The target is neoverrucotoxin subunit alpha-like from Embiotocidae, possibly a single domain of that protein.

Target sequence: MKCVTYIRRGETIHLTCFASGRGQTARQRPPLDPNTANNHVLLSDDNKKVTYGEDQGYPDNPARFGKHPQVLCREGLSGQHYWEVERSDLYVEHLGVAVAYKGIDRKQDSKVSAFGNNDLSWYHGLWSFPKEDGTGYNTGLSAWHENKMTSLCYVGWKRVGVYLNWPAGTLSFYQVCSDTLTHLYTFRNRFSEPLYPAFWLAKPGNYVTLCPVE

Starting minibinder sequence: MDIKKLLKRLMKYLFEILEFDDEHDDEFKEERKVFFEVSHKFFRNILINGENDEDDLEELKKAYERMKKNKDRFPAKFDGFFEEWDELIELFE

Here is the predicted structure of the unmutated complex.
Amino acid sequence: MKCVTYIRRGETIHLTCFASGRGQTARQRPPLDPNTANNHVLLSDDNKKVTYGEDQGYPDNPARFGKHPQVLCREGLSGQHYWEVERSDLYVEHLGVAVAYKGIDRKQDSKVSAFGNNDLSWYHGLWSFPKEDGTGYNTGLSAWHENKMTSLCYVGWKRVGVYLNWPAGTLSFYQVCSDTLTHLYTFRNRFSEPLYPAFWLAKPGNYVTLCPVE
Amino acid sequence: MDIKKLLKRLMKYLFEILEFDDEHDDEFKEERKVFFEVSHKFFRNILINGENDEDDLEELKKAYERMKKNKDRFPAKFDGFFEEWDELIELFE
Repeated sequence: MKCVTYIRRGETIHLTCFASGRGQTARQRPPLDPNTANNHVLLSDDNKKVTYGEDQGYPDNPARFGKHPQVLCREGLSGQHYWEVERSDLYVEHLGVAVAYKGIDRKQDSKVSAFGNNDLSWYHGLWSFPKEDGTGYNTGLSAWHENKMTSLCYVGWKRVGVYLNWPAGTLSFYQVCSDTLTHLYTFRNRFSEPLYPAFWLAKPGNYVTLCPVE
Repeated sequence: MDIKKLLKRLMKYLFEILEFDDEHDDEFKEERKVFFEVSHKFFRNILINGENDEDDLEELKKAYERMKKNKDRFPAKFDGFFEEWDELIELFE
């Protein structure tokens, strides 16, 4: 049995998905599409792990991100879907999760191809900077769409849950700690096309992993 | 000049600006939040895209001028921030 529960910021929820007649359910591990990966984006773990690394020299093609260290998942989603992403423990300068329409620009070195900087993509990013006194990190979370940024809480996630309710026009992000979800942000939009899960990372050695489903 | 290093240093100040507690002035708190959001957007766009457009720069200038008018409300530890921010604005003029 699966159901989805949404609670306002600061409340703890257990996200339970429900089975639909189509079998598209939350708790999916959507595989990454190697044809879209930027040259510095390395895929492993059967296209479920993304690492920023050395230039791989991938063959160019129309679908590959040429400038930004970004990658899309293979399948566009419509319906109700939930997935979780876990990041590396390393200091992150900039790292995030997104969804995008298939038609997002792949090649320009500009806002039209950067997740969250245009009307074809929605981005949730994490920034971390070392504190001057060496006692840890200042961490900022943000949400971006159409080059508009909303500041969120200042506690970084190690693991983030993403819930897409395409028919309702919502995309929500949750901090995941053990079996507890804390709501971070919800985009409300009228979606018109399938949405592709996506990632951005730009610091060598950092990675993100699509978490196994239960 | 290493613009990326300057931006990262200023980003640390931005978190302190946002967290600065003036319990008796909700309007000033909201102005600091706007300044943080505008500055963070500008910095991310420089760091990610290598540039910003004219509208982003104008937003930044307006938000900074509001903070500058209230400079005397900040502890002296923020004097360096305003000096470095003045330098930042000059680089993009």

Every structure and every verdict on binding here comes from computation, not from experimental measurement.

## Mutant 1: positions 15 and 49

Methionine in place of the binder's Phe15 and arginine in place of Asn49 are together predicted to destabilize the complex. In the starting design, our baseline, Phe15 on helix 1 rests against target Phe129, Asn138 and Tyr154. Asn49 on helix 2 only grazes a patch that includes target Lys111, which might repel an arginine. The mutant cannot be placed reliably, so neither edit can be singled out.

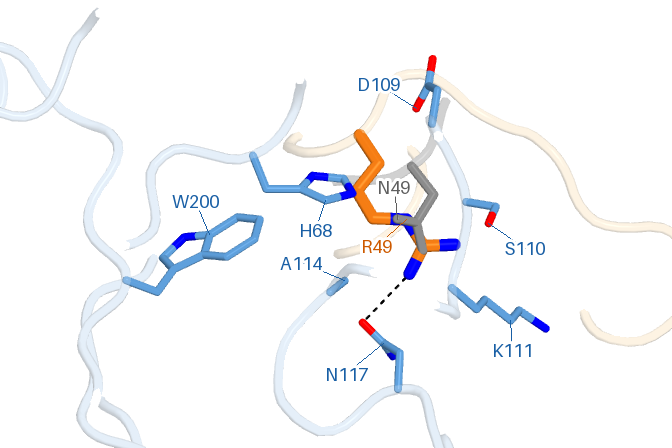
Arginine (orange) in place of binder Asn49 (gray), with target residues in blue, including His68, Asp109 and Lys111. The close-ups each come from a single predicted structure, whose polar contacts are dashed; the discussion ignores those that don't recur across predictions.

## Mutant 2: positions 36 and 44

With aspartate in place of Phe36 and isoleucine in place of Arg44, both on helix 2, predicted binding is reduced. Phe36 lightly brushes target Ser151 and Tyr154, while Arg44 lies against target His94 and Trp144 and hydrogen-bonds to Asn117. Isoleucine has neither arginine's reach nor its polar tip, though the new contacts are too uncertain to read.

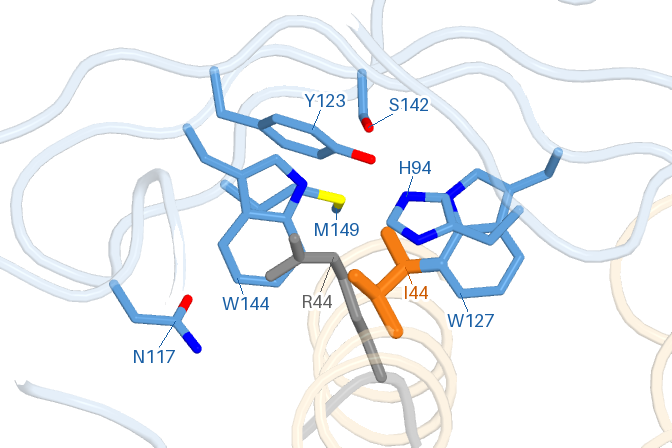
Isoleucine in place of binder Arg44, with target His94, Asn117 and Trp144.

## Mutant 3: positions 8 and 44

Tyrosine in place of both Lys8 and Arg44 is disfavored by the calculation. Lys8, on helix 1, forms a salt bridge with target Glu93 that a neutral ring cannot reproduce. Both edits remove a positive charge from the interface, and no dependable binding mode emerges.

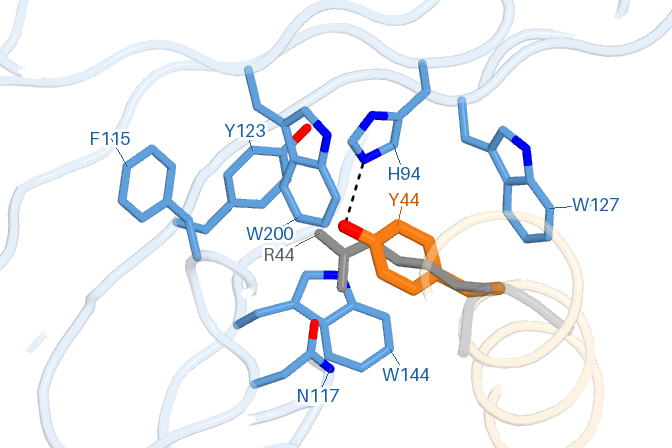
Tyrosine in place of binder Arg44, with target His94, Trp127 and Trp144.

## Mutant 4: positions 8, 44, 46 and 49

This mutant has phenylalanine in place of Lys8, asparagine in place of Arg44, valine in place of Ile46 and phenylalanine in place of Asn49, and it is expected to reduce affinity. Ile46 has no lasting target contact, but the charged side chains at 8 and 44 are again removed. With so many edits and an uncertain placement, we learn little about any one of them.

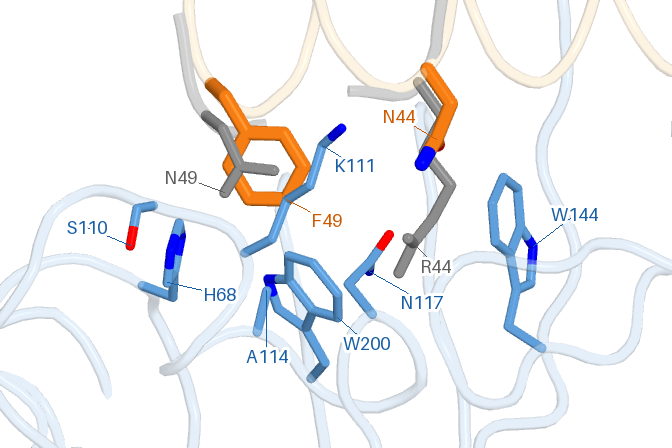
Phenylalanine in place of binder Asn49 and asparagine in place of Arg44, with target His68, Lys111, Asn117 and Trp144.

## Mutant 5: positions 12, 15, 22 and 29

Histidine in place of Lys12, asparagine in place of Phe15, valine in place of Asp22 and leucine in place of Lys29 are together predicted to stabilize the complex. Lys12 leaned on target Phe129, whereas His12 meets Lys131 and Glu132 and hydrogen-bonds to Asn138. Asn15 also bonds to target Asn138, keeping Phe129 and trading Tyr154 for Trp127. Positions 22 and 29 make no sustained target contact before or after.

Elsewhere, binder Glu37 gains a hydrogen bond to the backbone of target Ser151, and binder Asp53 settles against target Lys111. The new polar pairings may help, but the credit belongs to the set. All four edits enter the baseline.

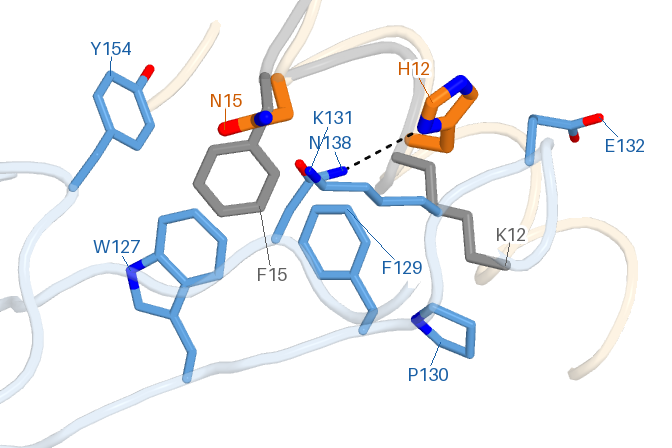
Asparagine in place of binder Phe15 and histidine in place of Lys12, with target Trp127, Phe129, Glu132 and Asn138.

## Mutant 6: position 44

Histidine in place of Arg44 makes the modelled interaction weaker. This edit stands alone, so it implicates position 44 directly. The mutant has no reliable placement, but a short, mostly neutral ring plausibly cannot span target His94, Trp144 and Asn117 as arginine does.

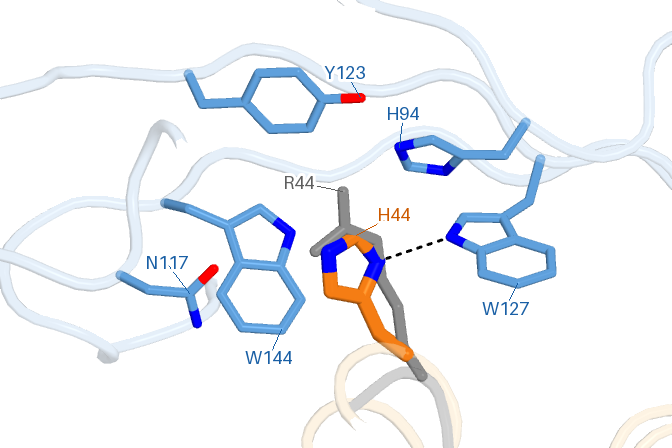
Histidine in place of binder Arg44, with target His94, Asn117 and Trp144.

## Mutant 7: positions 15 and 53

Predicted binding is reduced by arginine in place of Asn15 together with serine in place of Asp53. Asn15 was bonded to target Asn138, and Asp53, in the loop after helix 2, formed a salt bridge with target Lys111. Arginine may be too long for the first site and serine lacks the charge for the second, but the model is too uncertain to separate them.

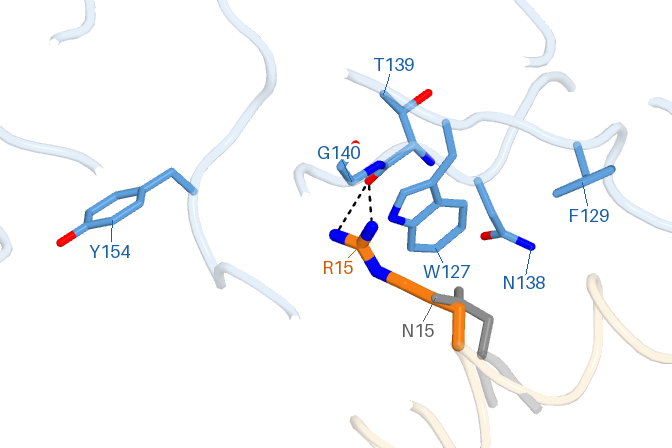
Arginine in place of binder Asn15, with target Trp127, Phe129 and Asn138.

## Mutant 8: position 45

Glutamine in place of Asn45 is expected to reduce affinity sharply. From helix 2, Asn45 hydrogen-bonds to target Asn117 and Asn147, while the mutant finds no convincing position on the target. Glutamine offers the same amide one carbon farther out, which suggests that these bonds depend on exact length.

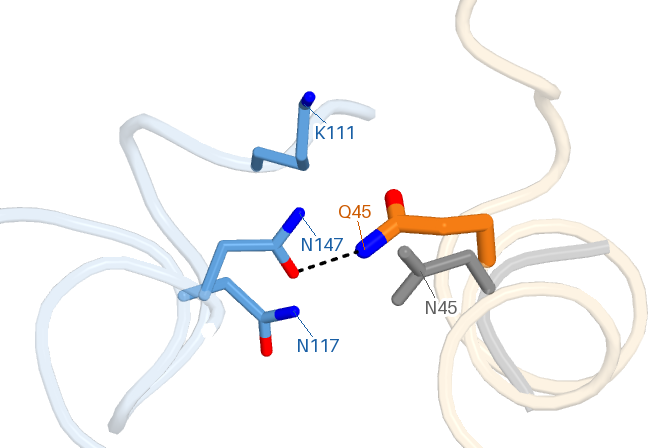
Glutamine in place of binder Asn45, with target Lys111, Asn117 and Asn147.

## Mutant 9: position 44

Glutamine in place of Arg44 is strongly disfavored by the calculation, and the placement is again unreliable. Glutamine can donate hydrogen bonds, so that ability alone seems insufficient. No replacement tried here has arginine's long, positively charged side chain, which probably suits aromatic neighbours such as target Trp144.

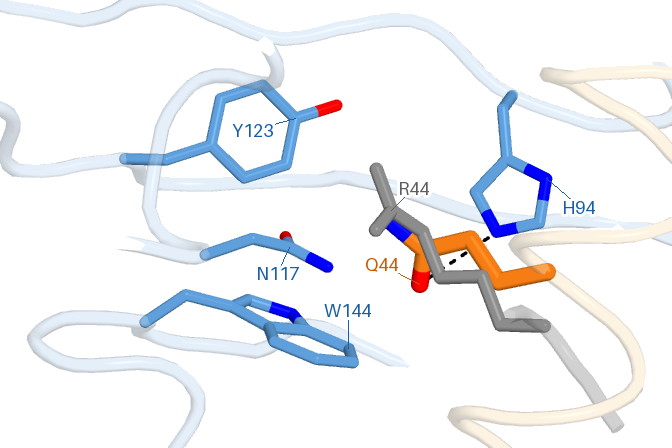
Glutamine in place of binder Arg44, with target His94, Asn117 and Trp144.

## Mutant 10: position 49

With phenylalanine in place of Asn49, the modelled interaction gets stronger. Where asparagine only skimmed the surface, the ring sits against target His68, Ser110, Lys111, Ala114 and Asn117, apparently filling unused space. The gain comes even though binder Arg44 loses target His94 and Asn117, and binder Glu51 loses target Ser110.

Phe49 joins the baseline. It was also present in mutant 4, a reminder that a useful edit can be masked by its companions.

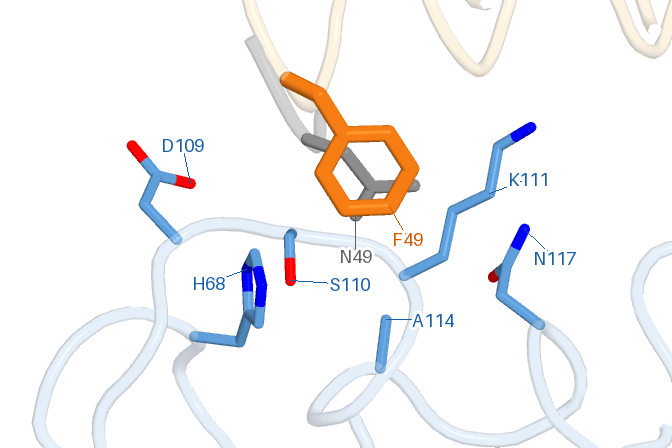
Phenylalanine in place of binder Asn49, with target His68, Ser110, Lys111, Ala114 and Asn117.

## Mutant 11: position 37

Isoleucine in place of Glu37 is predicted to destabilize the complex. Glu37, on helix 2, lies along the target strand at Met149, Thr150 and Ser151 and hydrogen-bonds to the Ser151 backbone. Isoleucine keeps only Met149, so the lost bond and shorter reach are the likely cost.

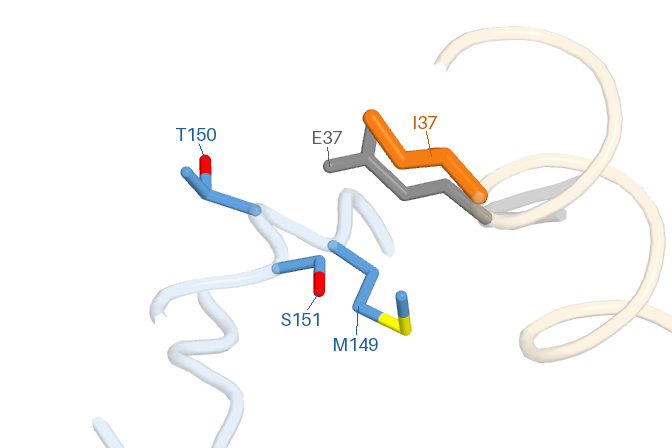
Isoleucine in place of binder Glu37, with target Met149, Thr150 and Ser151.

## Mutant 12: position 13

Predicted binding is improved by phenylalanine in place of Tyr13. The edit removes a hydroxyl from helix 1, but neither ring engages the target consistently, so the contacts do not explain the result. Phe13 is carried into the baseline.

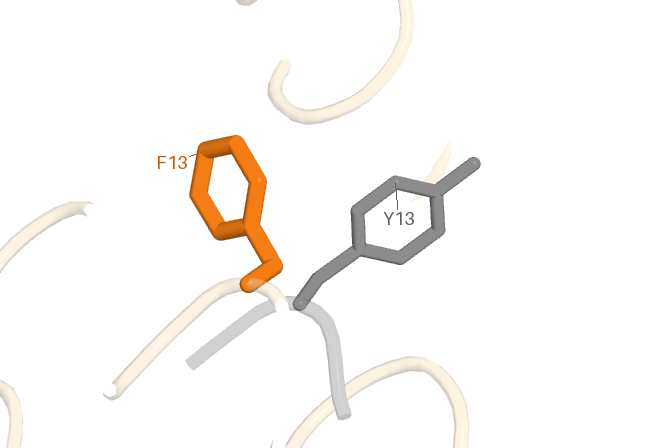
Phenylalanine in place of binder Tyr13, with no target residue near enough to draw.

## Mutant 13: positions 8, 11, 37 and 48

Serine in place of Lys8, glutamine in place of Met11, phenylalanine in place of Glu37 and methionine in place of Ile48 together weaken the modelled interaction. The binder shifts on the target. Lys8 had come to rest on target Pro130, whereas Ser8 hydrogen-bonds to Asn138 and the backbone of Phe129 and Pro130. Position 11 moves from target Phe129 to Asn138, Thr139 and Gly140, and Met48 keeps isoleucine's contacts with target His94 and Trp200.

Phe37 covers the target strand but cannot bond to Ser151, and binder Phe36 loses target Trp127 and Ser151. New bonds on helix 1 apparently fail to offset the losses on helix 2.

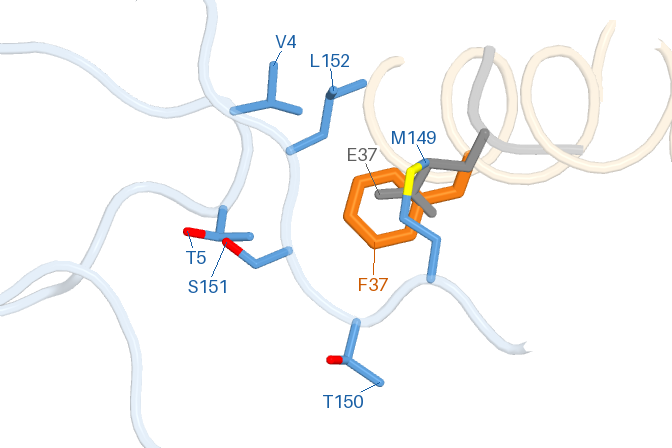
Phenylalanine in place of binder Glu37, with target Met149, Thr150, Ser151 and Leu152.

## Mutant 14: position 56

Glycine in place of Asp56 is predicted to destabilize the complex severely. From helix 3, Asp56 forms a salt bridge with target Lys111 and a hydrogen bond with Asn147, and glycine keeps neither. Binder Asn45 also loses its bonds to target Asn117 and Asn147, and binder Asp53 no longer rests against Lys111. Asp56 therefore seems to hold a polar network together, although glycine may also loosen the helix.

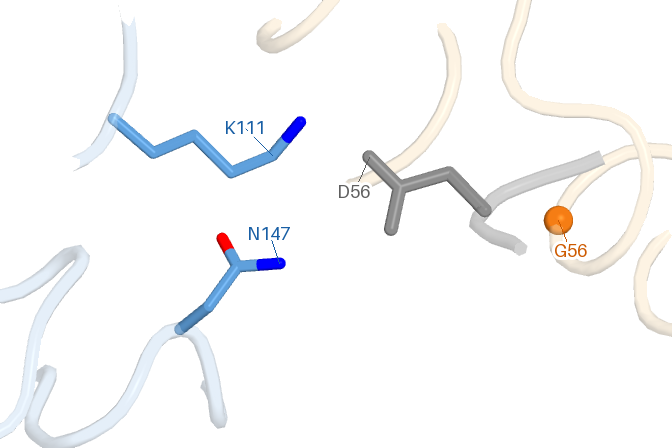
Glycine in place of binder Asp56, with target Lys111 and Asn147.

## Mutant 15: positions 37 and 59

With glutamine in place of Glu37 and glycine in place of Glu59, predicted binding is greatly reduced. Gln37 still touches target Ser151 but loses the hydrogen bonds there, along with Met149 and Thr150. Position 59 has no regular target contact, yet glycine could unsettle helix 3. In keeping with that, binder Asp56 loses its salt bridge to target Lys111, and binder Asn45 its bond to target Asn117. Either edit could be responsible.

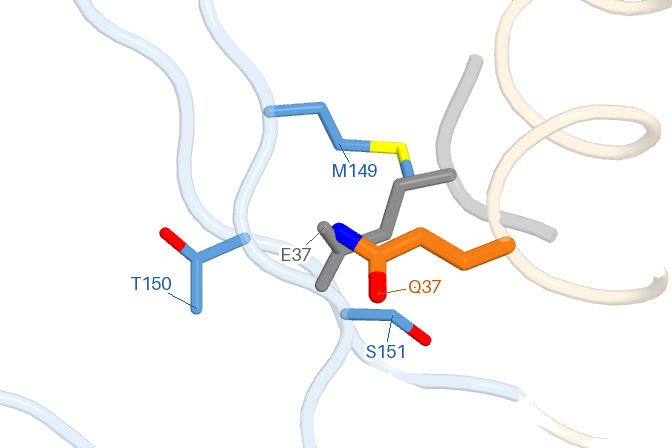
Glutamine in place of binder Glu37, with target Met149, Thr150 and Ser151.

## Mutant 16: positions 41 and 49

Glycine in place of Lys41 and alanine in place of Phe49 are expected to reduce affinity substantially. Lys41, on helix 2, lay against target Trp144 and bonded to the Asn147 backbone, while glycine hardly reaches the surface. Ala49 likewise makes only glancing contact with the patch that phenylalanine filled. Binder Lys8 regains its salt bridge with target Glu93, and binder Arg44 its bond to target Asn117, but these apparently cannot make up for the lost packing.

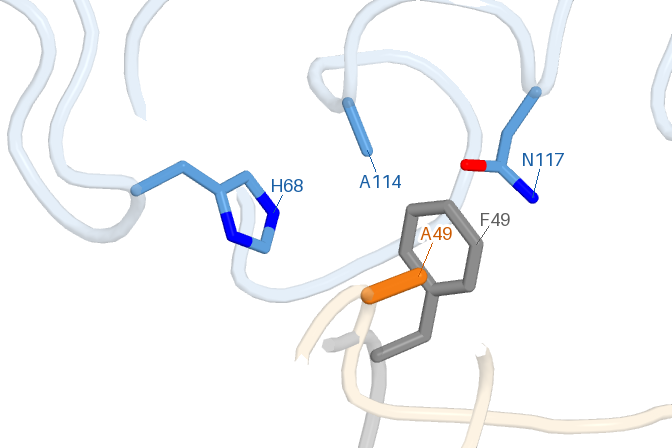
Alanine in place of binder Phe49, with the old binder overlaid on the new pose and target His68, Ala114 and Asn117 shown.

## Mutant 17: positions 9 and 41

Lysine in place of Arg9 together with threonine in place of Lys41 is favored by the calculation. On helix 1, Lys9 only brushes target Glu132, which arginine rested against. Thr41 keeps target Trp144 but gives up Asn147, and binder Lys33 gains contact with target Ser151. The bond from position 41 to Asn147 thus looks dispensable, though the contacts do not clearly explain the gain. Both edits are kept.

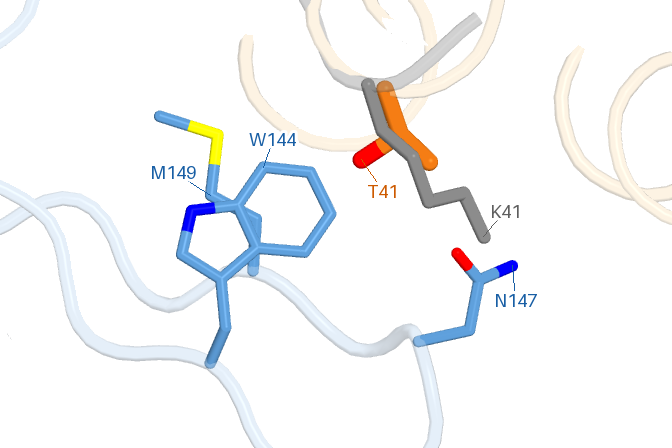
Threonine in place of binder Lys41, with target Trp144, Asn147 and Met149.

## What the target wants

Mutant 17 is the best design overall, with a confidently modelled interface and predicted binding far better than the start. It carries Lys9, His12, Phe13, Asn15, Val22, Leu29, Thr41 and Phe49.

Final sequence: MDIKKLLKKLMHFLNEILEFDVEHDDEFLEERKVFFEVSHTFFRNILIFGENDEDDLEELKKAYERMKKNKDRFPAKFDGFFEEWDELIELFE

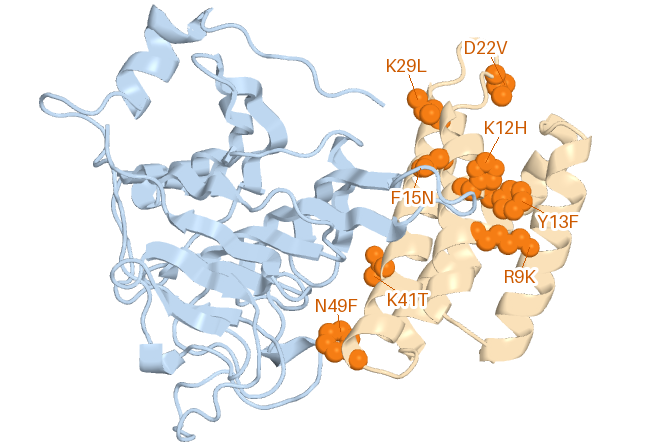
The final complex, with the target in pale blue, the binder in pale orange and side chains that differ from the start as orange spheres.

The predictions favor an interface carried by binder helix 2 and the acidic residues just beyond it. Position 44 prefers arginine, which ends up against target Trp144 and Trp200. Position 45 prefers the short amide of asparagine for target Asn117 and Asn147, and position 37 a glutamate that bonds to the target's Ser151 backbone. An aromatic ring at 49 suits the patch around target His68 and Ala114, while aspartates at 53 and 56 pair with target Lys111.

Threonine at 41 is enough to keep contact with target Trp144. Binder Phe36 and His40 cover target Trp127, and binder Ile48 meets target His94 and Trp200, though none of these is tested alone. Helix 1 appears less central, since Lys8 and Leu18 touch the target in the final model but His12 and Asn15 are no longer among the main contacts.

The calculation argues against replacing Arg44, lengthening Asn45, putting a hydrophobic side chain at 37 or stripping the side chain from 56. With less certainty, because they come from combined edits, it also disfavors a small residue at 49, loss of the charge at 53, and glycine at 41 or 59.